A phenylalanine on a helix near the C-terminus was the landmark of this site, its ring lying among glutamates and a lysine, with a tyrosine from another helix nearby. The target was a bacterial thioredoxin domain-containing protein, possibly just one domain of it, and the binder was an 80-residue minibinder. Every structure and outcome described here was computed, and none rests on a binding measurement.

Target sequence: MDNLIQLITPDNFSEEVIYEKKPVLLFCMPQDDDFSSQIKSITDIARHYGTELKVGYLEEDSIEIFKKRLGFSGTPTYLFFLEGKEINRLLGLTDHTRLEKFVFEIMEQAAGESAETS

Starting binder sequence: MRAADLLTEDMKRRARRKILRFLRDGEARNPLRFVRRLAGRLAREVVGESGYPEAELTNAFARVLRDLYFDAKEELEEAQ

The predicted pose of the binder on its target:
């Protein structure tokens, strides 16, 4: 089991996402034919950012719960949380480079946010 | 003159070569840290006569280098 990606359930969502101080990237999709390409991309991103980014897979059996609670209707969906608040999302199938750019820009925003607020 | 205007075409070409080397290296390294370190090195080349704080130059250069990074990555992946 690859320990770079954490399973996120309705029960642990608060601890693992809301109370997490570092950036959190979540993804939600069923394990269908497209899963292997998406999981490969997200795993690569988790490896590159290491301990600076938490990456979580929203539990497949709870997809409908998460759609309702987080306000999305389709899959795949990627959600980016910072300090317990969702700050961006990416909807639909994506390629590796587009997902990397999405994460890069949000991580850049997180790093630069303290300079803007001063 | 804007801070980003101090990033010359020669500096961009040198940055692109370093970006390609980083991408080919294959080690798991944080790409944001790489881009910002590269931006800082380039900022230091011009900071003394620029009229801008080094941090402002670094931020401006990093935004340009982000675009160069992803352009280079797409080109490298298409060549494979």

In the starting model, that phenylalanine, target F104, was surrounded by binder P31, L32 and V35 from helix 2 and R66 and F70 from helix 3. In the loop before helix 2, binder A28 rested against target R47, while binder N30 hydrogen-bonded to the backbone of target H48 and to target E52. Binder R33, R66 and K73 formed salt bridges with target E52, E108 and E100, respectively, and binder E77 hydrogen-bonded to target T97. A script chose the swaps, all in the binder, and each variant was built on and compared with the incumbent, the best design up to that point.

L7V+L32F outperformed the starting design in silico and became the incumbent. At binder position 32, the phenylalanine kept the leucine's contacts with target F104, M107 and E108 and also reached A111. Binder R66 settled against target E108, while binder P31 lost touch with F104. Position 7, in a loop, had no lasting target contact as either residue. The larger ring may have covered more of the target helix, but neither swap was tested alone.

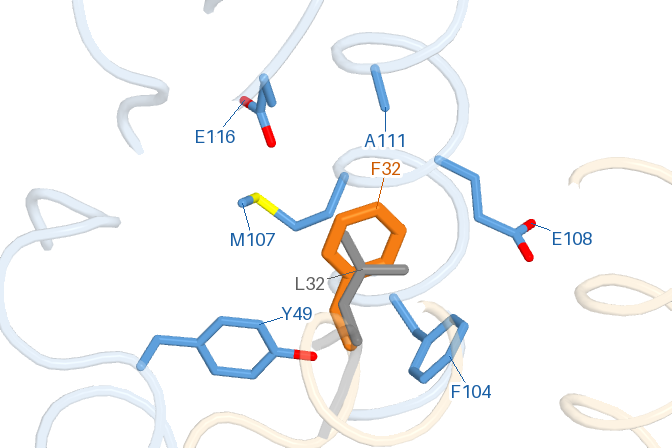
L32F near target F104, M107, E108 and A111, with the old side chain in gray, the new one in orange and target residues in blue. In every panel, a dashed line is a polar contact in that particular model; the description keeps to bonds found in a majority of the models.

With F70D, predicted binding was far weaker. Binder F70 had lain against target E100, K101 and F104, and the aspartate variant could not be placed reliably on the target. The swap probably removed a broad nonpolar surface while bringing a negative charge close to E100.

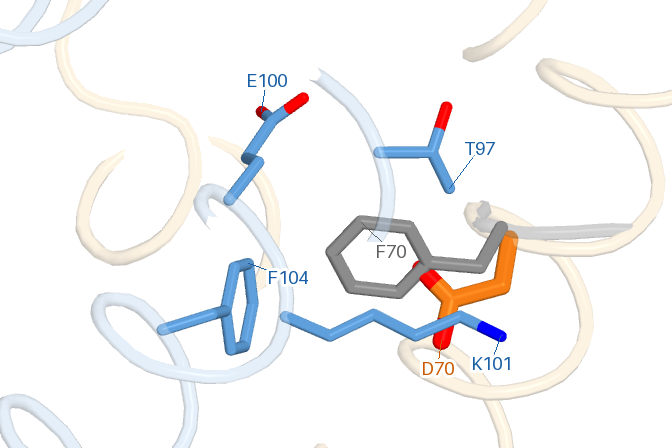
F70D, laid onto the incumbent's pose, with target T97, E100, K101 and F104.

D10E left predicted binding about the same, and the incumbent stayed. Neither acid made a steady target contact from this position in binder helix 1. Binder F32 lost its contact with target A111 at no evident cost, which suggested that this contact counted for little.

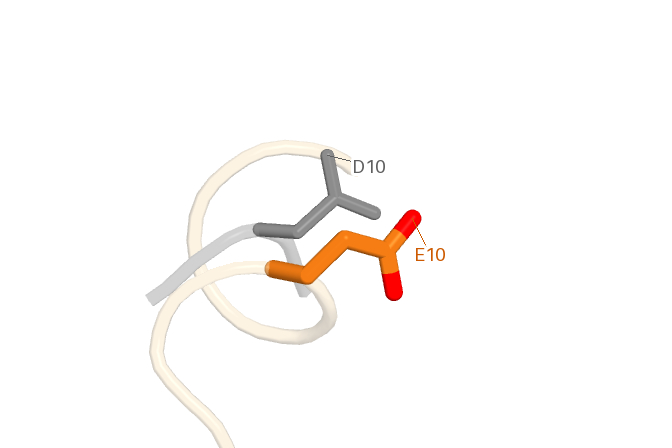
D10E, with no target residue close enough to be drawn.

Predicted binding was stronger with F32N, which was carried forward. The asparagine gave up the ring's contacts with target M107, E108 and A111 but stayed against F104, and it hydrogen-bonded to target Y49 and to the F104 backbone. Binder P31 also regained its contact with F104. A small amide can repay the cost of burial when it finds hydrogen-bond partners, and here it seemed to tie two target helices together while leaving room for the proline.

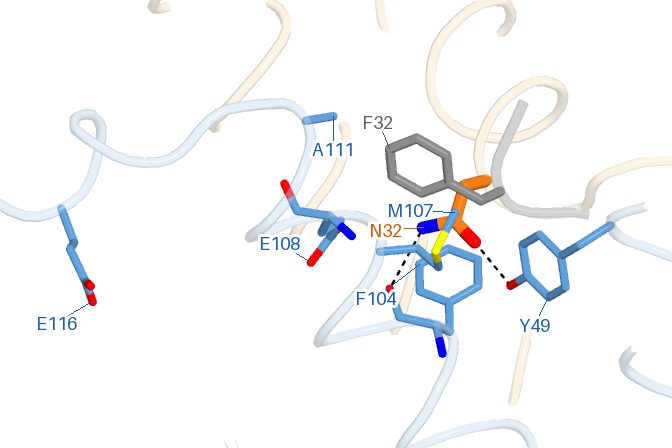
F32N beside target Y49, F104, M107, E108 and A111.

F70L underperformed in silico by a wide margin. In place of the ring's contacts with target E100, K101 and F104, the modelling gave no dependable binding arrangement. Leucine is uncharged and hydrophobic, so charge could not be the whole explanation at binder position 70. The site more likely needed the size and flat face of the ring.

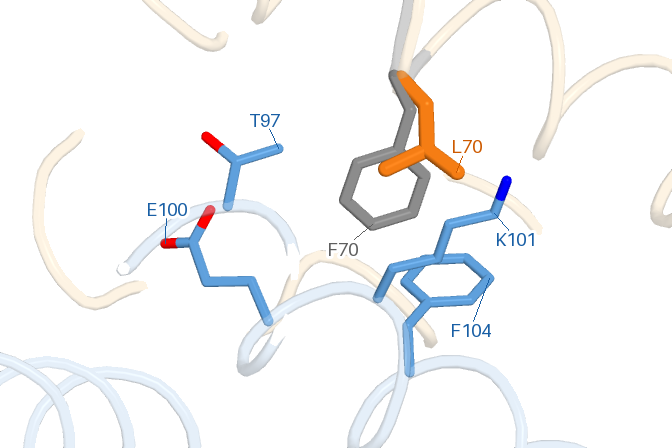
F70L, superimposed on the incumbent's pose, with target T97, E100, K101 and F104.

N32I also made predicted binding much weaker, and the variant's placement was uncertain. An isoleucine side chain cannot form the hydrogen bonds that binder N32 had made to target Y49 and the F104 backbone. Yet leucine and phenylalanine had both been accommodated here without them. Isoleucine branches right next to the backbone, so its shape may have been an additional problem.

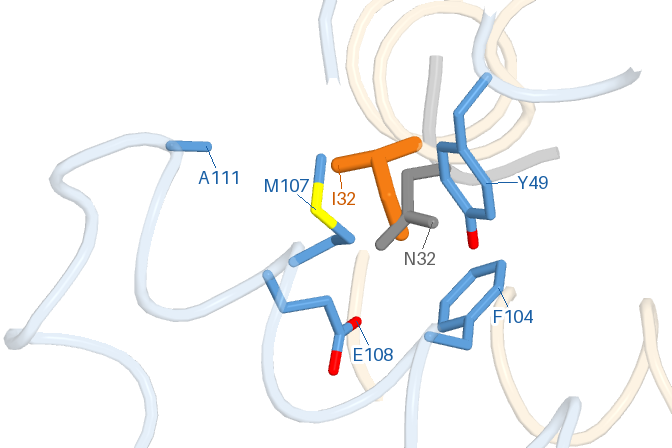
N32I near target Y49, F104, M107, E108 and A111.

P31W fell far below the incumbent in silico. Binder P31 had nestled against target Y49 and F104 at the start of helix 2, whereas the tryptophan variant yielded no trustworthy complex. So large a side chain plausibly could not fit between those two rings.

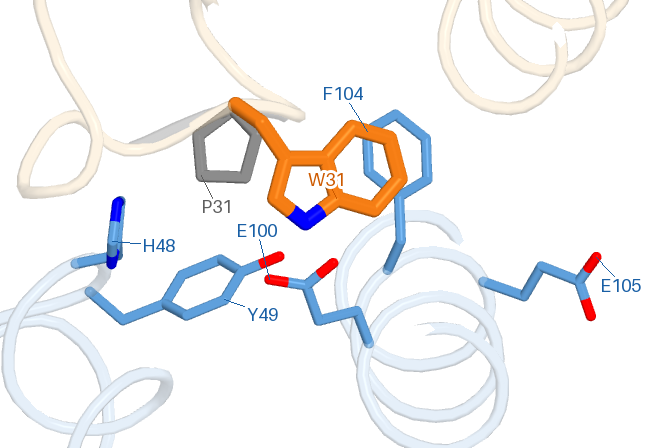
P31W, overlaid on the incumbent's pose, with target H48, Y49, E100, F104 and E105.

Predicted binding was far weaker with P31V as well. Valine is close to proline in size, yet it too left the binder without a credible position against target Y49 and F104. Bulk alone therefore did not explain both results. Proline restricts the backbone and suits the first turn of a helix, and it may have held the neighboring binder N30 and N32 in place for their hydrogen bonds.

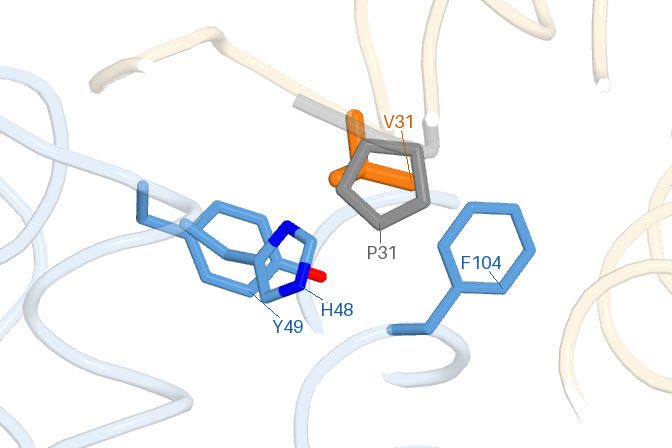
P31V with target H48, Y49 and F104.

E56R outperformed the incumbent in silico and replaced it. This position in binder helix 3 had no persistent target contact before or after, so the contacts did not explain the gain. Exchanging a negative charge for a positive one might have suited the acidic target at long range, but that remained a conjecture.

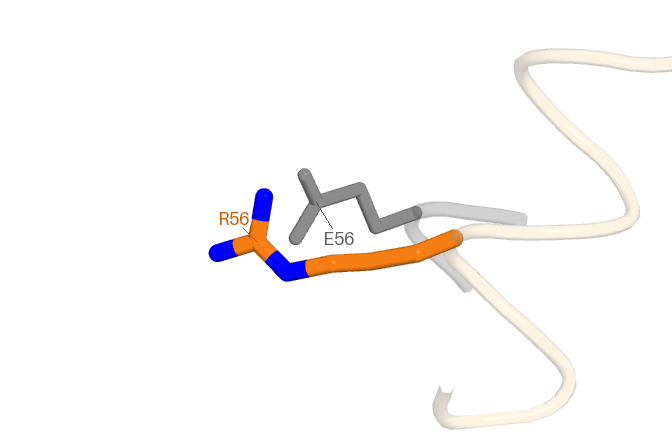
E56R, with no target residue near enough to show.

For N32R, predicted binding was much weaker. The arginine formed salt bridges with target E52 and E113 and lay along F104, M107 and E108, while binder N59 and R66 picked up contacts with target E113 and E105, respectively. However, the asparagine's hydrogen bonds to Y49 and the F104 backbone were gone, as was a contact between binder A28 and target H48. Salt bridges near solvent often contribute little, and these apparently did not make up for the close fit of the short amide.

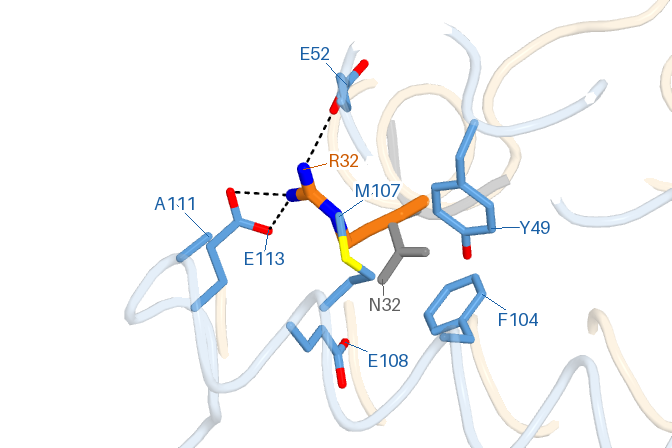
N32R among target Y49, E52, F104, M107, E108 and E113.

D67T performed on a par with the incumbent in silico and was not kept. Position 67 in binder helix 3 stayed clear of the target with either side chain. Its neighbor R66 gained a contact with target E105, with no apparent benefit.

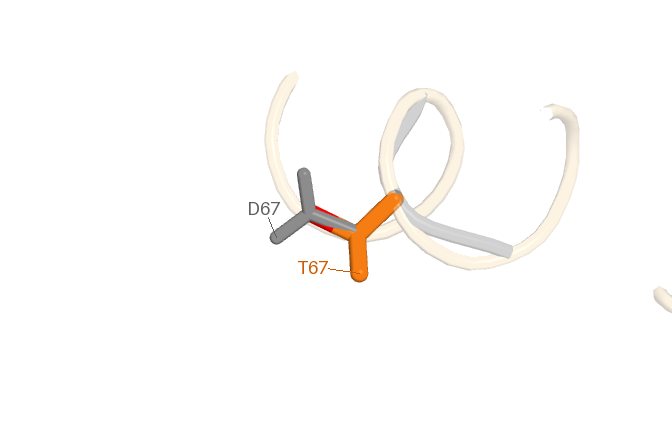
D67T, with no target residue within drawing range.

N32W+F70E heavily underperformed in silico. The variant had no reliable docked arrangement to compare with binder N32's hydrogen bonds or binder F70's contacts with target E100, K101 and F104. Either swap could have been responsible: tryptophan is much bulkier than asparagine, and glutamate replaced the ring with an acid, as F70D had. The pair could not show whether tryptophan alone was tolerated.

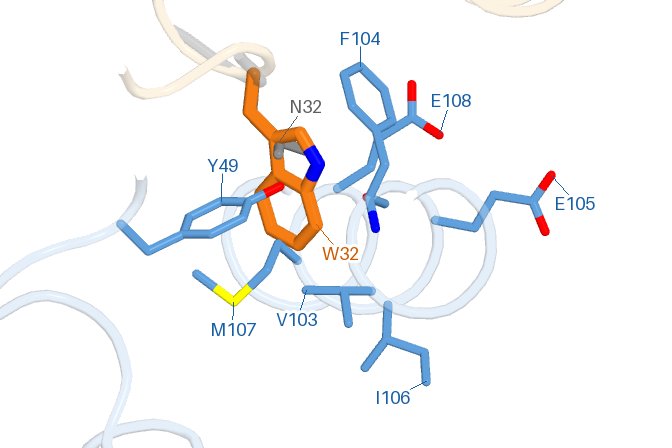
N32W from the double variant, laid onto the incumbent's pose, with target Y49, F104, M107 and E108 among the residues drawn.

K73E+E77R made predicted binding far weaker. Binder K73 had rested against target T97 and E100 and formed a salt bridge with the latter, and the swap put a like charge beside E100 instead. At binder position 77, arginine kept a hydrogen bond to target T97 and added one to H96. Repulsion at position 73 was the likelier cause, although the two swaps were not separated.

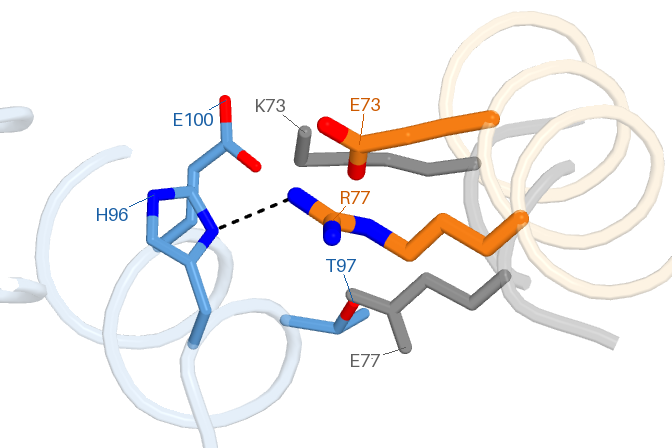
K73E+E77R facing target H96, T97 and E100.

With E77D, predicted binding was essentially unchanged, and the incumbent remained. The shorter acid still hydrogen-bonded to target T97, so this edge of the interface seemed tolerant of a small change in reach.

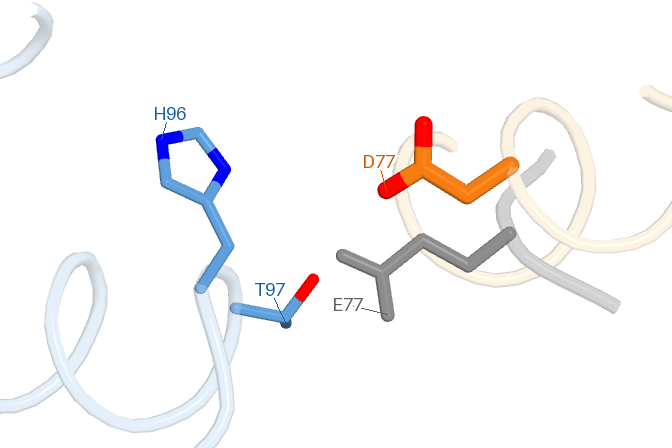
E77D next to target H96 and T97.

L68V gave stronger predicted binding and became the incumbent. Neither leucine nor valine held a contact with the target from this position in binder helix 3, but other contacts shifted. Binder R36 came to rest against target A111, and binder N59 met target G112 and hydrogen-bonded to its backbone, while binder E77 lost its bond to T97. The smaller side chain may have altered how the binder's helices sat together, bringing them closer to the far end of the target helix.

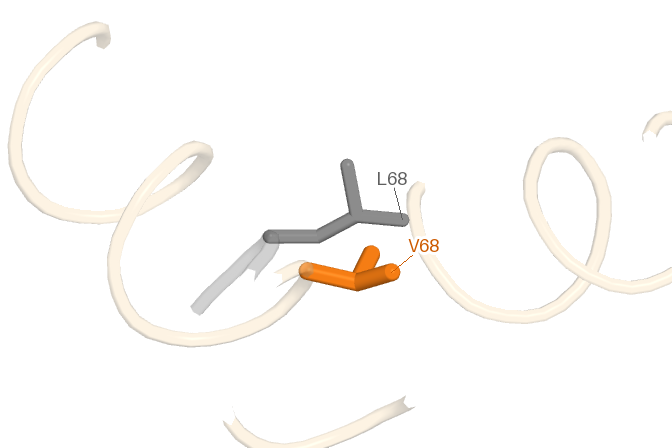
L68V, with no target residue close enough to appear.

F70L, now made on this newer incumbent, again underperformed badly in silico. As before, replacing the ring that covered target E100, K101 and F104 left no convincing complex. The contacts gained around target A111 and G112 evidently could not stand in for it.

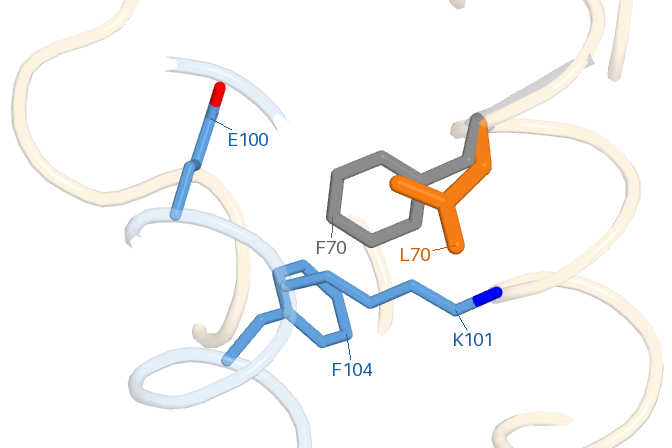
F70L, placed on the newer incumbent's pose, with target E100, K101 and F104.

L6Y made no appreciable difference to predicted binding and was dropped. Binder position 6 lay in the N-terminal loop, where neither leucine nor tyrosine engaged the target steadily.

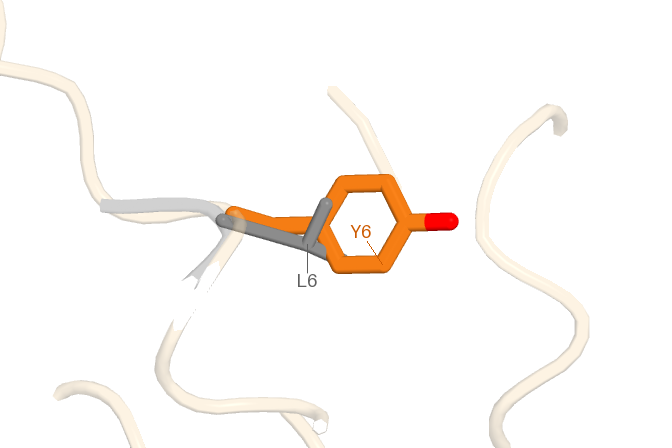
L6Y, with no target residue nearby to draw.

E27K roughly matched the incumbent in silico and was not adopted. The glutamate, in the binder loop before helix 2, had made no stable target contact, and the lysine only grazed target H48. Unlike E56R, this charge reversal brought no gain, so added positive charge was not a general recipe.

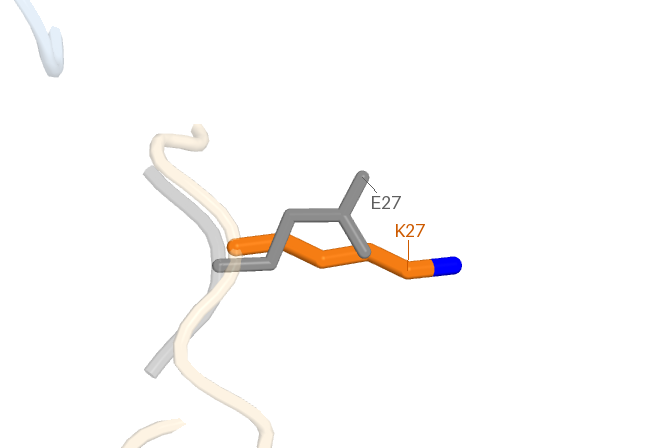
E27K, with no target residue close enough to be included.

The best design overall was the one produced by L68V. It carried L7V+L32N+E56R+L68V relative to the start, and its predicted binding was far stronger, with a confidently modelled interface.

Final binder sequence: MRAADLVTEDMKRRARRKILRFLRDGEARNPNRFVRRLAGRLAREVVGESGYPEARLTNAFARVLRDVYFDAKEELEEAQ

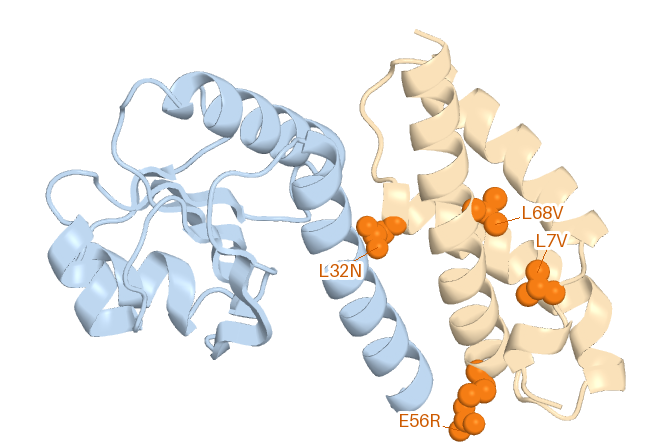
The whole final complex, with the target in pale blue, the binder in pale orange and the side chains that differ from the start as orange spheres.

The predictions favored a binder that closely enclosed target F104 and its neighbor Y49. They called for phenylalanine at binder position 70, spanning target E100, K101 and F104, and proline at position 31, against Y49 and F104. At position 32 the best residue tried was asparagine, which hydrogen-bonded to Y49 and the F104 backbone. Binder V35 added nonpolar cover on F104, and binder A28 and N30 held the edge around target R47 and H48, though these three were never varied.

Around that core, the favored model met the target's acids with basic side chains: binder R33 with E52, R66 with E105 and E108, and K73 with E100. Binder R36 and N59 extended the interface to target A111, G112 and E116, while the hydrogen bond to T97 appeared dispensable. Away from the interface, the predictions preferred arginine at binder position 56 and valine at 68. They argued against leucine or an acid at 70, tryptophan or valine at 31, isoleucine or arginine at 32, and probably an acid at 73 facing target E100.